The target is a NUDIX hydrolase from Halorhodospira.

Target sequence: MPRAAAGTACCPEALRARLMGRAWPERGWRRSPGSPVPAAVLIALLEPQGASRILLTRRAGGLRDHPGQVSFPGGRVDPGDPTPEATALREAHEEVGLDPGVVHILGRLGRYHTGTGFVIQPVVAAVREPVAWSPCEGEVEAVFELPLERLREGRVDGEVRVPDPLGRVQRFPAMIHQEQLIWGATAGMLWQLREALQGIG

Starting nanobody, numbered sequentially: QVQLVESGGGLVQPRGSLRLSCAASGFDIDDYVLSWYRQAPGKEREMVSTILGEGKVTNYSDSVKGRFTISRDNAKNTVYLHMNSLKPEDTAVYYCNALNETSSPWGQGTQVTVSS

Modelled complex:
């Protein structure tokens, strides 16, 4: 008898309907005046037979910038990108070798406003084929996959508190999985994905 | 001015112990993810240990688990790394880092040398 793993699979059609069926709230920092830099990330649900996993990357060792930060593949919108989906697919291909031809776009979550002046459009997708990763040297130190079950558990390992100029405190959940620290914008987008997955599967 | 200043490095014998300190000024460490990194000559900077801002949730690289302990003293605005059972492989410059969404200040580093 195969053991059923409740909550470990994703139904892409149901998730697509959920993503299309409501407006997802924007999250992150209140925007400062100025020129927001548009960006997109790919939230790829890797669905070979069995349990679903979420594609993540770890940033190459940095000098001044967030070294070892865990994030989704993604980057700035280029002038030639017609949509945020195009940006997310181009960046994932460049960073980890993910062929756009095996990626099935499901929809969007709410934009995330970073404290560094970016506005990120999360693009949710399914990948049904096994993929061999090819991390881009100098940009991506490692590729790893977060089990969907770990996200569905909803266990927060800690919080980072960030006061705004008005004295209000924003709280960001933090997760540790296999020595990888996941927090900030990445955790925020993962938590909204968790909301979208509620009651599916 | 936002600063992190490491201290406590030095020359130590194998199996010895050392305590590194990282004093922060210009900001409150309560709101940051605090980490120690190290860089040996000719190698990439690598994570040693991390401690989350509110809790005692800690994380360690496999190479130091069971030997090193990270801690913080918010009243002194300082993070510590207690290093025990030191090995020649632990020889490196050790850096303190504080991270939130908007900034990632680094210290200037402190040299730890474990003689063979």
């Amino acid at each position: 008898m195969p053991r059923a793993a409740a909550g470990t699979a994703c139904c892409p059609e149901a998730l697509r309907a959920r993503l299309m069926g409501r407006a997802w709230p924007e999250r992150g920092w209140r925007r400062s005046p100025g020129s927001p830099v548009p960006a997109a990330v790919l939230i790829a649900l890797l669905e070979p037979q069995g349990a679903s996993r979420i594609l993540l990357t770890r940033r190459a060792g940095g000098l001044r910038d967030h070294p070892g930060q865990v994030s989704f593949p993604g980057g700035r919108v280029d002038p030639g990108d017609p949509t945020p989906e195009a940006t997310a697919l181009r960046e994932a291909h460049e960073e980890v070798g993910l062929d756009p031809g095996v990626v099935h776009i499901l929809g969007r979550l709410g934009r995330y406003h970073t404290g560094t002046g970016f506005v990120i459009q999360p693009v949710v997708a399914a990948v049904r084929e096994p993929v061999a990763w090819s991390p881009c040297e100098g940009e991506v130190e490692a590729v790893f996959e977060l089990p969907l079950e770990r996200l569905r558990e909803g266990r927060v390992d800690g919080e980072v508190r960030v006061p705004d100029p008005l004295g209000r405190v924003q709280r960001f959940p933090a997760m540790i999985h296999q020595e990888q620290l996941i927090w900030g914008a990445t955790a925020g987008m993962l938590w909204q994905l968790r909301e979208a997955l509620q009651g599916i599967g | 001015q936002v600063q992190l200043v490491e201290s406590g490095g030095g020359l130590v014998q194998p199996r010895g112990s050392l305590r590194l300190s990282c004093a922060a000024s210009g900001f409150d460490i309560d709101d940051y993810v605090l980490s120690w990194y190290r860089q040996a000559p000719g190698k990439e900077r690598e994570m040693v240990s991390t401690i989350l801002g509110e809790g005692k949730v800690t994380n360690y690289s496999d190479s130091v688990k069971g030997r090193f302990t990270i801690s913080r003293d918010n009243a002194k605005n300082t993070v510590y790394l207690h290093m025990n059972s030191l090995k020649p492989e632990d020889t490196a410059v050790y850096y303190c880092n504080a991270l939130n969404e908007t900034s990632s200040p680094w210290g200037q580093g402190t040299q730890v040398t474990v003689s063979s």

Every structure and binding outcome here comes from prediction, not experiment.

If we introduce D30R and N100D, should we expect the binder to improve? No, expect no meaningful change. Position 30 in CDR1 only grazes target R161 with either charge, and position 100 in CDR3 stays marginal beside target H66 and W183. The starting design remains the parent, our best so far.

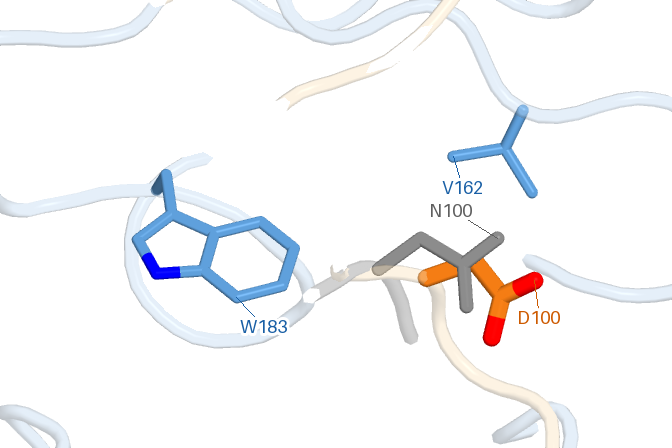
N100D near target V162 and W183, with the old side chain gray, the new one orange and target residues blue. The close-ups each come from a single predicted structure, whose polar contacts are dashed; only those that persist from model to model count as bonds in the text.

Do D31S and N100I raise, lower or preserve binding? They are predicted to lower it. In CDR1, D31 forms a salt bridge with target R161 and rests against P163. Serine cannot supply that charge, a plausible cost, but the candidate has no reliable pose and N100I may contribute.

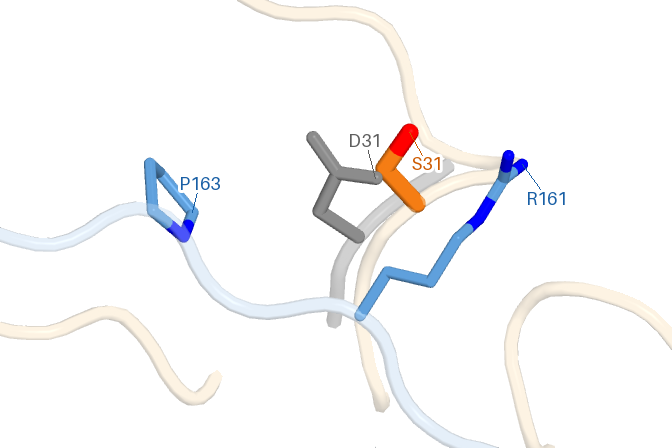
D31S beside target R161 and P163.

Weaker or stronger: the binder with D30G, V57L and S103I? Neither, by prediction. V57 in CDR2 touches target D157, while D30 and CDR3's S103 hardly engage. The candidate's placement is uncertain, so contacts cannot explain the tie, and the parent stays.

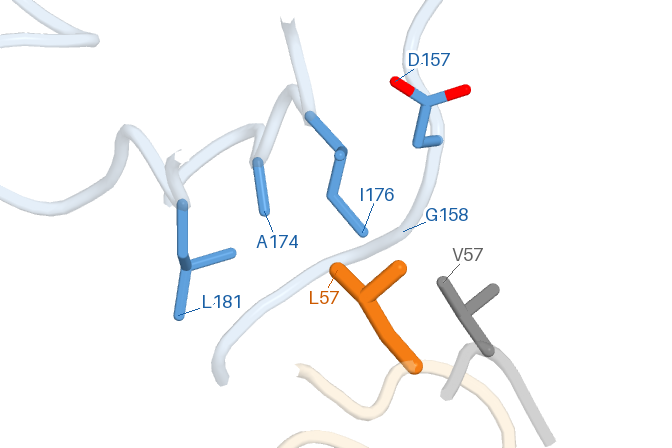
V57L near target D157, I176 and L181.

Does the candidate with D30E, D31Y and V57L bind more tightly than the parent? Yes, more tightly in the model. The longer E30 reaches target R161, supplying the salt bridge that position 31 gives up, while Y31 lies against R161 and P163. L57 keeps target D157 and adds hydrophobic I176. Any of these may help, and all three carry forward.

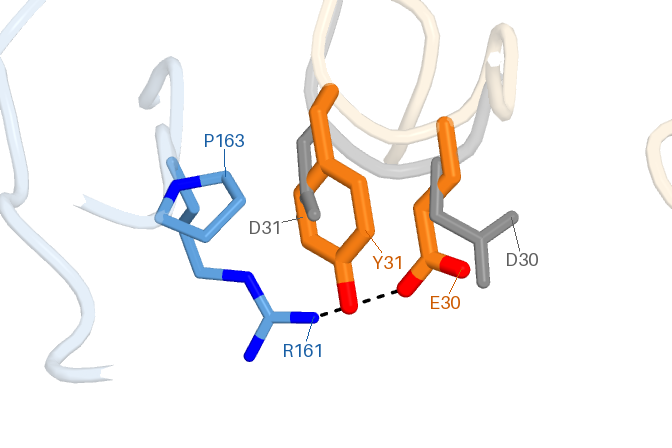
D31Y and D30E beside target R161 and P163.

Would you estimate that T50S and E101Q improve, impair or maintain binding? They likely impair it, the prediction says. T50 in CDR2 only brushes target L181, but E101 in CDR3 hydrogen-bonds to target W29, Y112 and the backbone of G115 and A185. A neutral amide may serve that network less well, though no dependable pose confirms this.

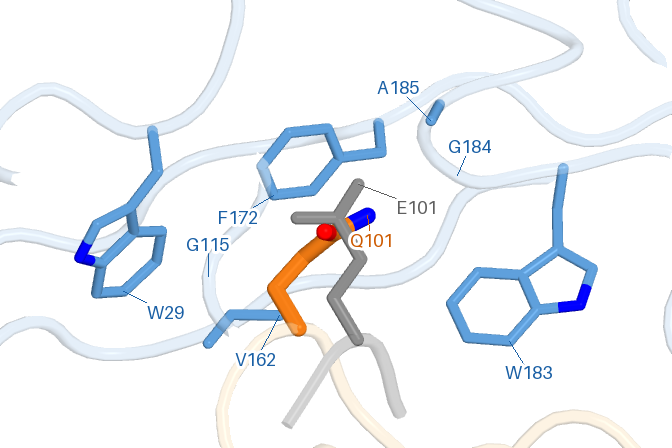
E101Q among target W29, G115, W183 and A185.

Should we expect improvement from Y31S and E101Y? No, expect a large decline. Serine removes the ring lying against target R161 and P163, and tyrosine puts bulk where E101 makes its hydrogen bonds. With the pose unresolved, either could be responsible.

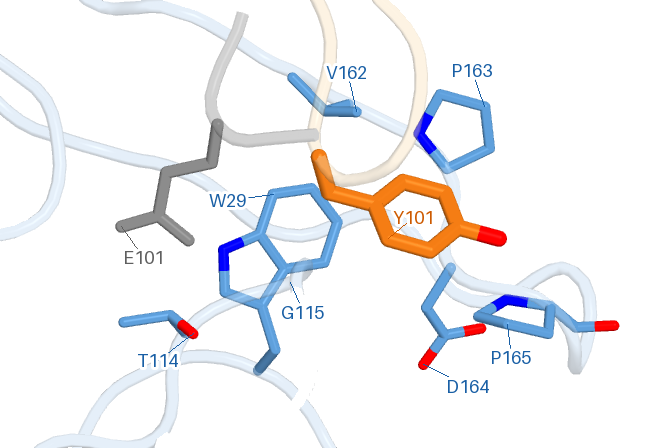
E101Y near target W29, G115 and V162.

Is binding raised, lowered or preserved by L52M and E101L? Predicted binding falls sharply. L52 in CDR2 sits against the target strand at G158 and V160, and leucine at 101 cannot make glutamate's side-chain hydrogen bonds. The new contacts are too uncertain to apportion blame.

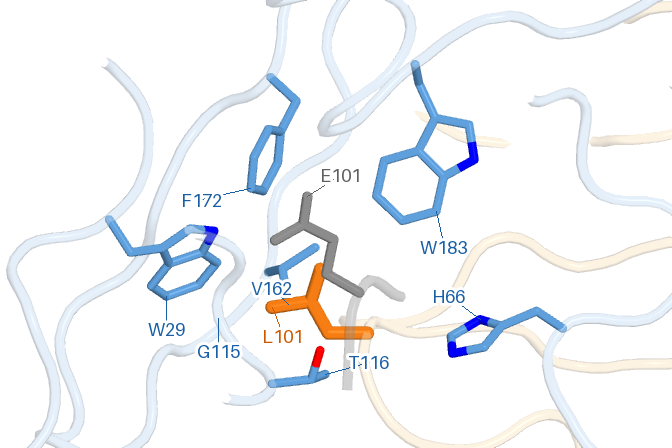
E101L near target W29, F172 and W183.

Weaker or stronger with T50Y and L99R? Neither, as computed. Y50 gains contact with target L181 and a hydrogen bond to the E179 backbone. In CDR3, R99 trades leucine's packing against target H66 and W183 for a hydrogen bond to Q69. Gains and losses may cancel, and the parent is unchanged.

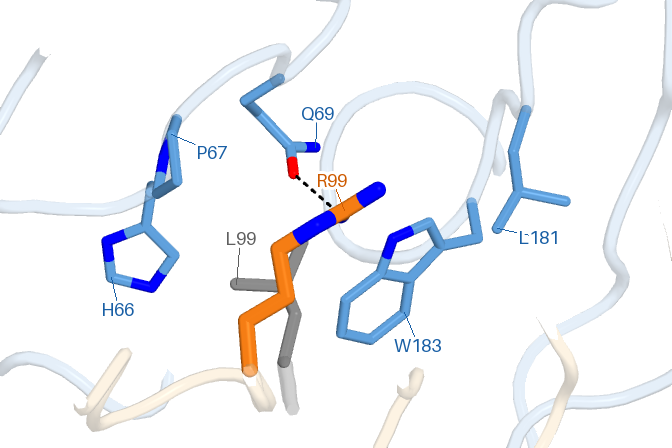
L99R near target H66, Q69 and W183.

Does the N59Y and L99V candidate bind more tightly? No, the model has it binding less tightly. In CDR2, Y59 still touches target I176 and E179 but lacks asparagine's hydrogen bond to the E179 backbone. V99 keeps target W183 and loses H66. Binder D62, E101 and S104 also lose backbone-mediated bonds, suggesting a wider disturbance.

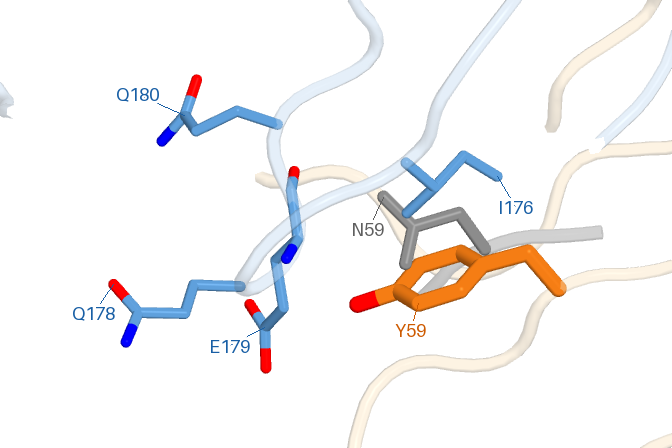
N59Y beside target I176 and E179.

Are L57I, N100G and E101S likely to improve, impair or maintain binding? The prediction is severe impairment. Serine is probably too short for E101's network, glycine may loosen CDR3, and isoleucine reshapes the side chain facing target D157 and I176. Lacking a trustworthy pose, we cannot separate these effects.

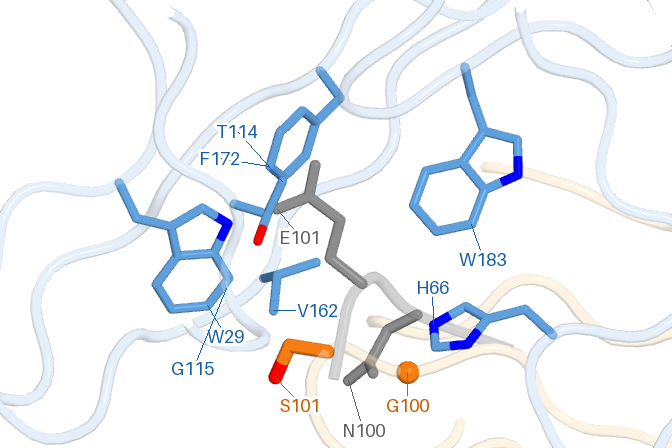
E101S and N100G, laid onto the parent's pose, near target W29, H66 and W183.

If we introduce V33T and E101T, should the binder improve? No, expect a steep decline. V33 in CDR1 meets a hydrophobic patch of target V160, L181 and W183, where a hydroxyl may be unwelcome, and threonine at 101 lacks glutamate's reach and charge. Both are inferences, since no pose is reliable.

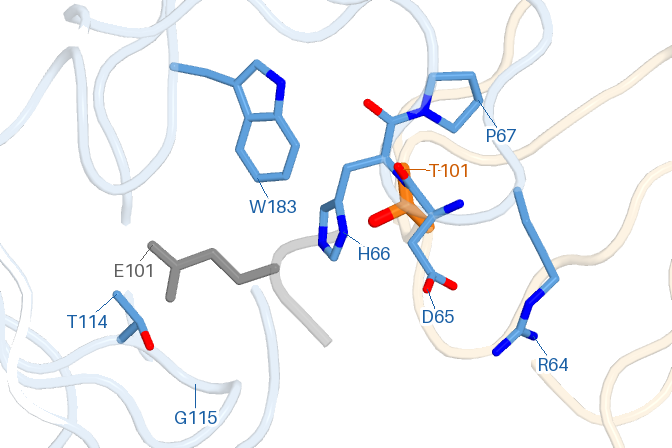
E101T, laid onto the parent's pose, near target H66, G115 and W183.

Does L99V alone raise, lower or preserve binding? It raises predicted binding, and V99 joins the parent. Valine touches target H66 and W183 just as leucine does, so the contacts do not explain the gain. It does point to N59Y as the likely liability in the earlier pairing.

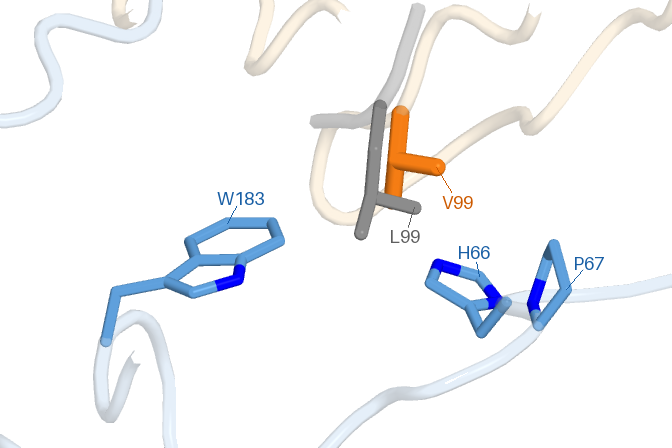
L99V beside target H66, P67 and W183.

Weaker or stronger with E101A? Weaker, by prediction. Alanine keeps contact with target W29 but loses F172 and the hydrogen bonds to W29, Y112, G115 and A185. This lone substitution shows that glutamate contributes in this parent.

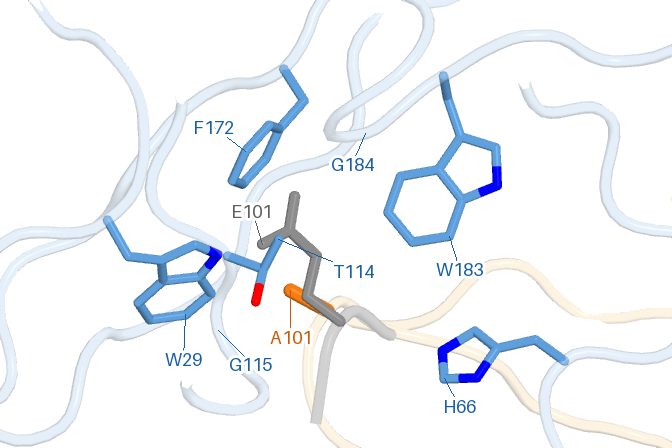
E101A near target W29, G115 and F172.

Does the L52M candidate bind more tightly than the parent? No, less tightly in the model. Methionine keeps target V160 and reaches A174, L181 and W183, but leaves G158 and E159, while binder E54 loses its packing against target R161. Leucine's fit along that strand seems to matter more than extra hydrophobic reach.

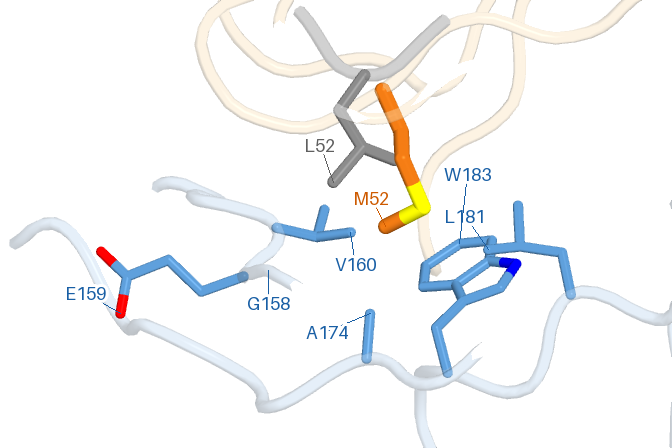
L52M among target G158, V160, L181 and W183.

What is your estimate for V99D and S103I: improved, impaired or maintained? Likely improved, according to the prediction, and both carry forward. D99 retains contact with target H66 and W183 and adds a hydrogen bond to H66, a natural partner for a carboxylate. I103 only skims that histidine, so D99 is the likelier contributor, though neither is tested alone.

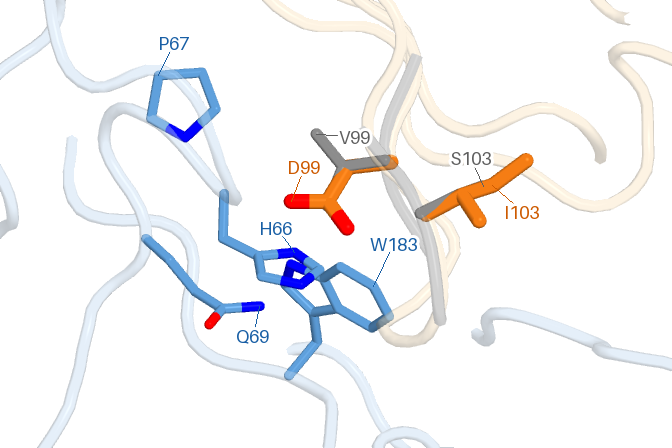
V99D and S103I near target H66 and W183.

Should we expect improvement from V33M, N100S and I103F? No, expect a large decline. M33 exchanges target V160 for L181 while keeping W183. S100 gives up target V162, although its backbone bonds to H66, and F103 finds no steady partner. Losing both target valines may be the cost.

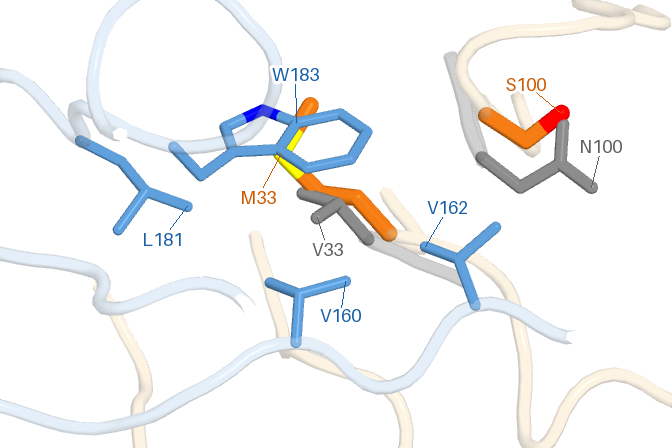
V33M and N100S near target V160, V162 and W183.

Do Y31L, L52R and D99P raise, lower or preserve binding? They lower predicted binding greatly. Leucine removes the ring at target R161 and P163, arginine brings charge toward hydrophobic V160, and proline cannot keep aspartate's bond to H66. Each is plausible, but the pose is too uncertain to choose.

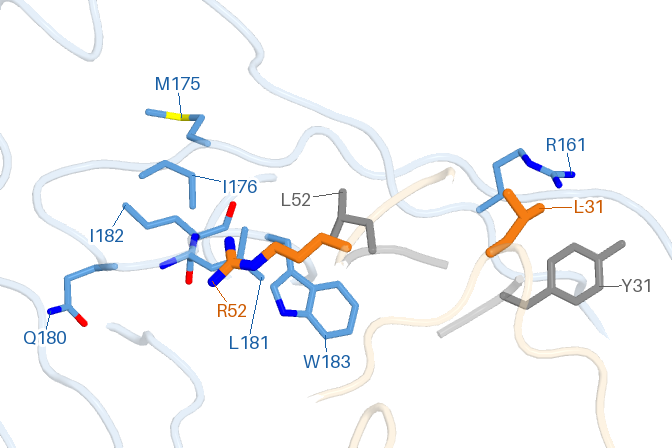
L52R and Y31L, laid onto the parent's pose, near target R161, L181 and W183.

Weaker or stronger with E101A and T102I? Stronger, by prediction, and both are kept. A101 abandons glutamate's hydrogen bonds but still touches target W183. Next door in CDR3, I102 meets target W29 and G115 as threonine does, with a more hydrophobic surface that may suit the tryptophan. E101A alone hurts an earlier parent, so the gain may depend on I102, on the intervening D99 and I103, or on the combination.

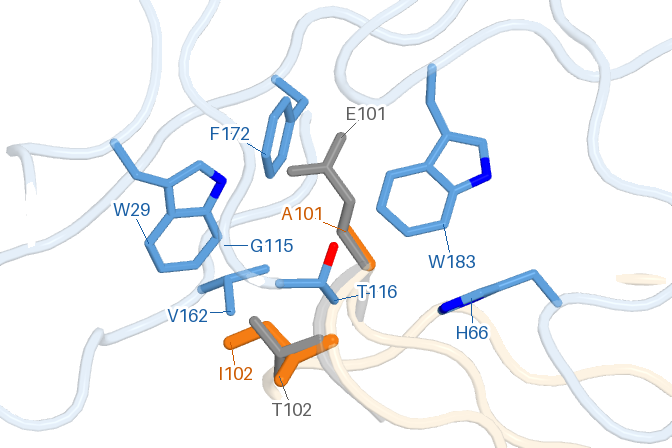
E101A and T102I near target W29, G115 and W183.

This last candidate is the best overall, predicted to bind far better than the start through a confidently modelled interface. It carries D30E, D31Y, V57L, L99D, E101A, T102I and S103I.

Final sequence: QVQLVESGGGLVQPRGSLRLSCAASGFDIEYYVLSWYRQAPGKEREMVSTILGEGKLTNYSDSVKGRFTISRDNAKNTVYLHMNSLKPEDTAVYYCNADNAIISPWGQGTQVTVSS

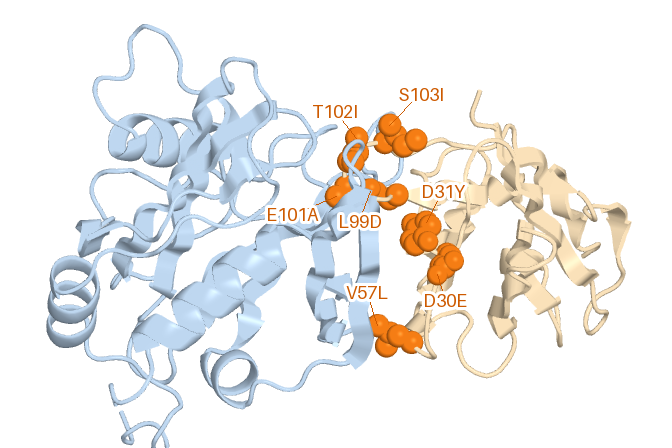
The final complex, with the target pale blue, the binder pale orange and side chains that differ from the start as orange spheres.

So what does this target want? The predictions favor acidic binder residues at 30 and 54 around target R161, with a tyrosine at 31 against R161 and P163. They favor aliphatic V33, L52 and L57 over the target surface formed by G158, V160, I176, L181 and W183, and N59 for its bond to the E179 backbone. In CDR3 they favor a short acid at 99 beside target H66 and W183, and a small 101 paired with a hydrophobic 102 at W183 and W29. Framework Y37 and W106, never varied, hold the target loop around P67.

The predictions disfavor methionine at 52 and probably tyrosine at 59, and candidates that replace V33 fare poorly, though never with that substitution alone. Avoid giving up E101's hydrogen bonds in isolation: its replacement is favored only as alanine, in the loop that also carries D99, I102 and I103.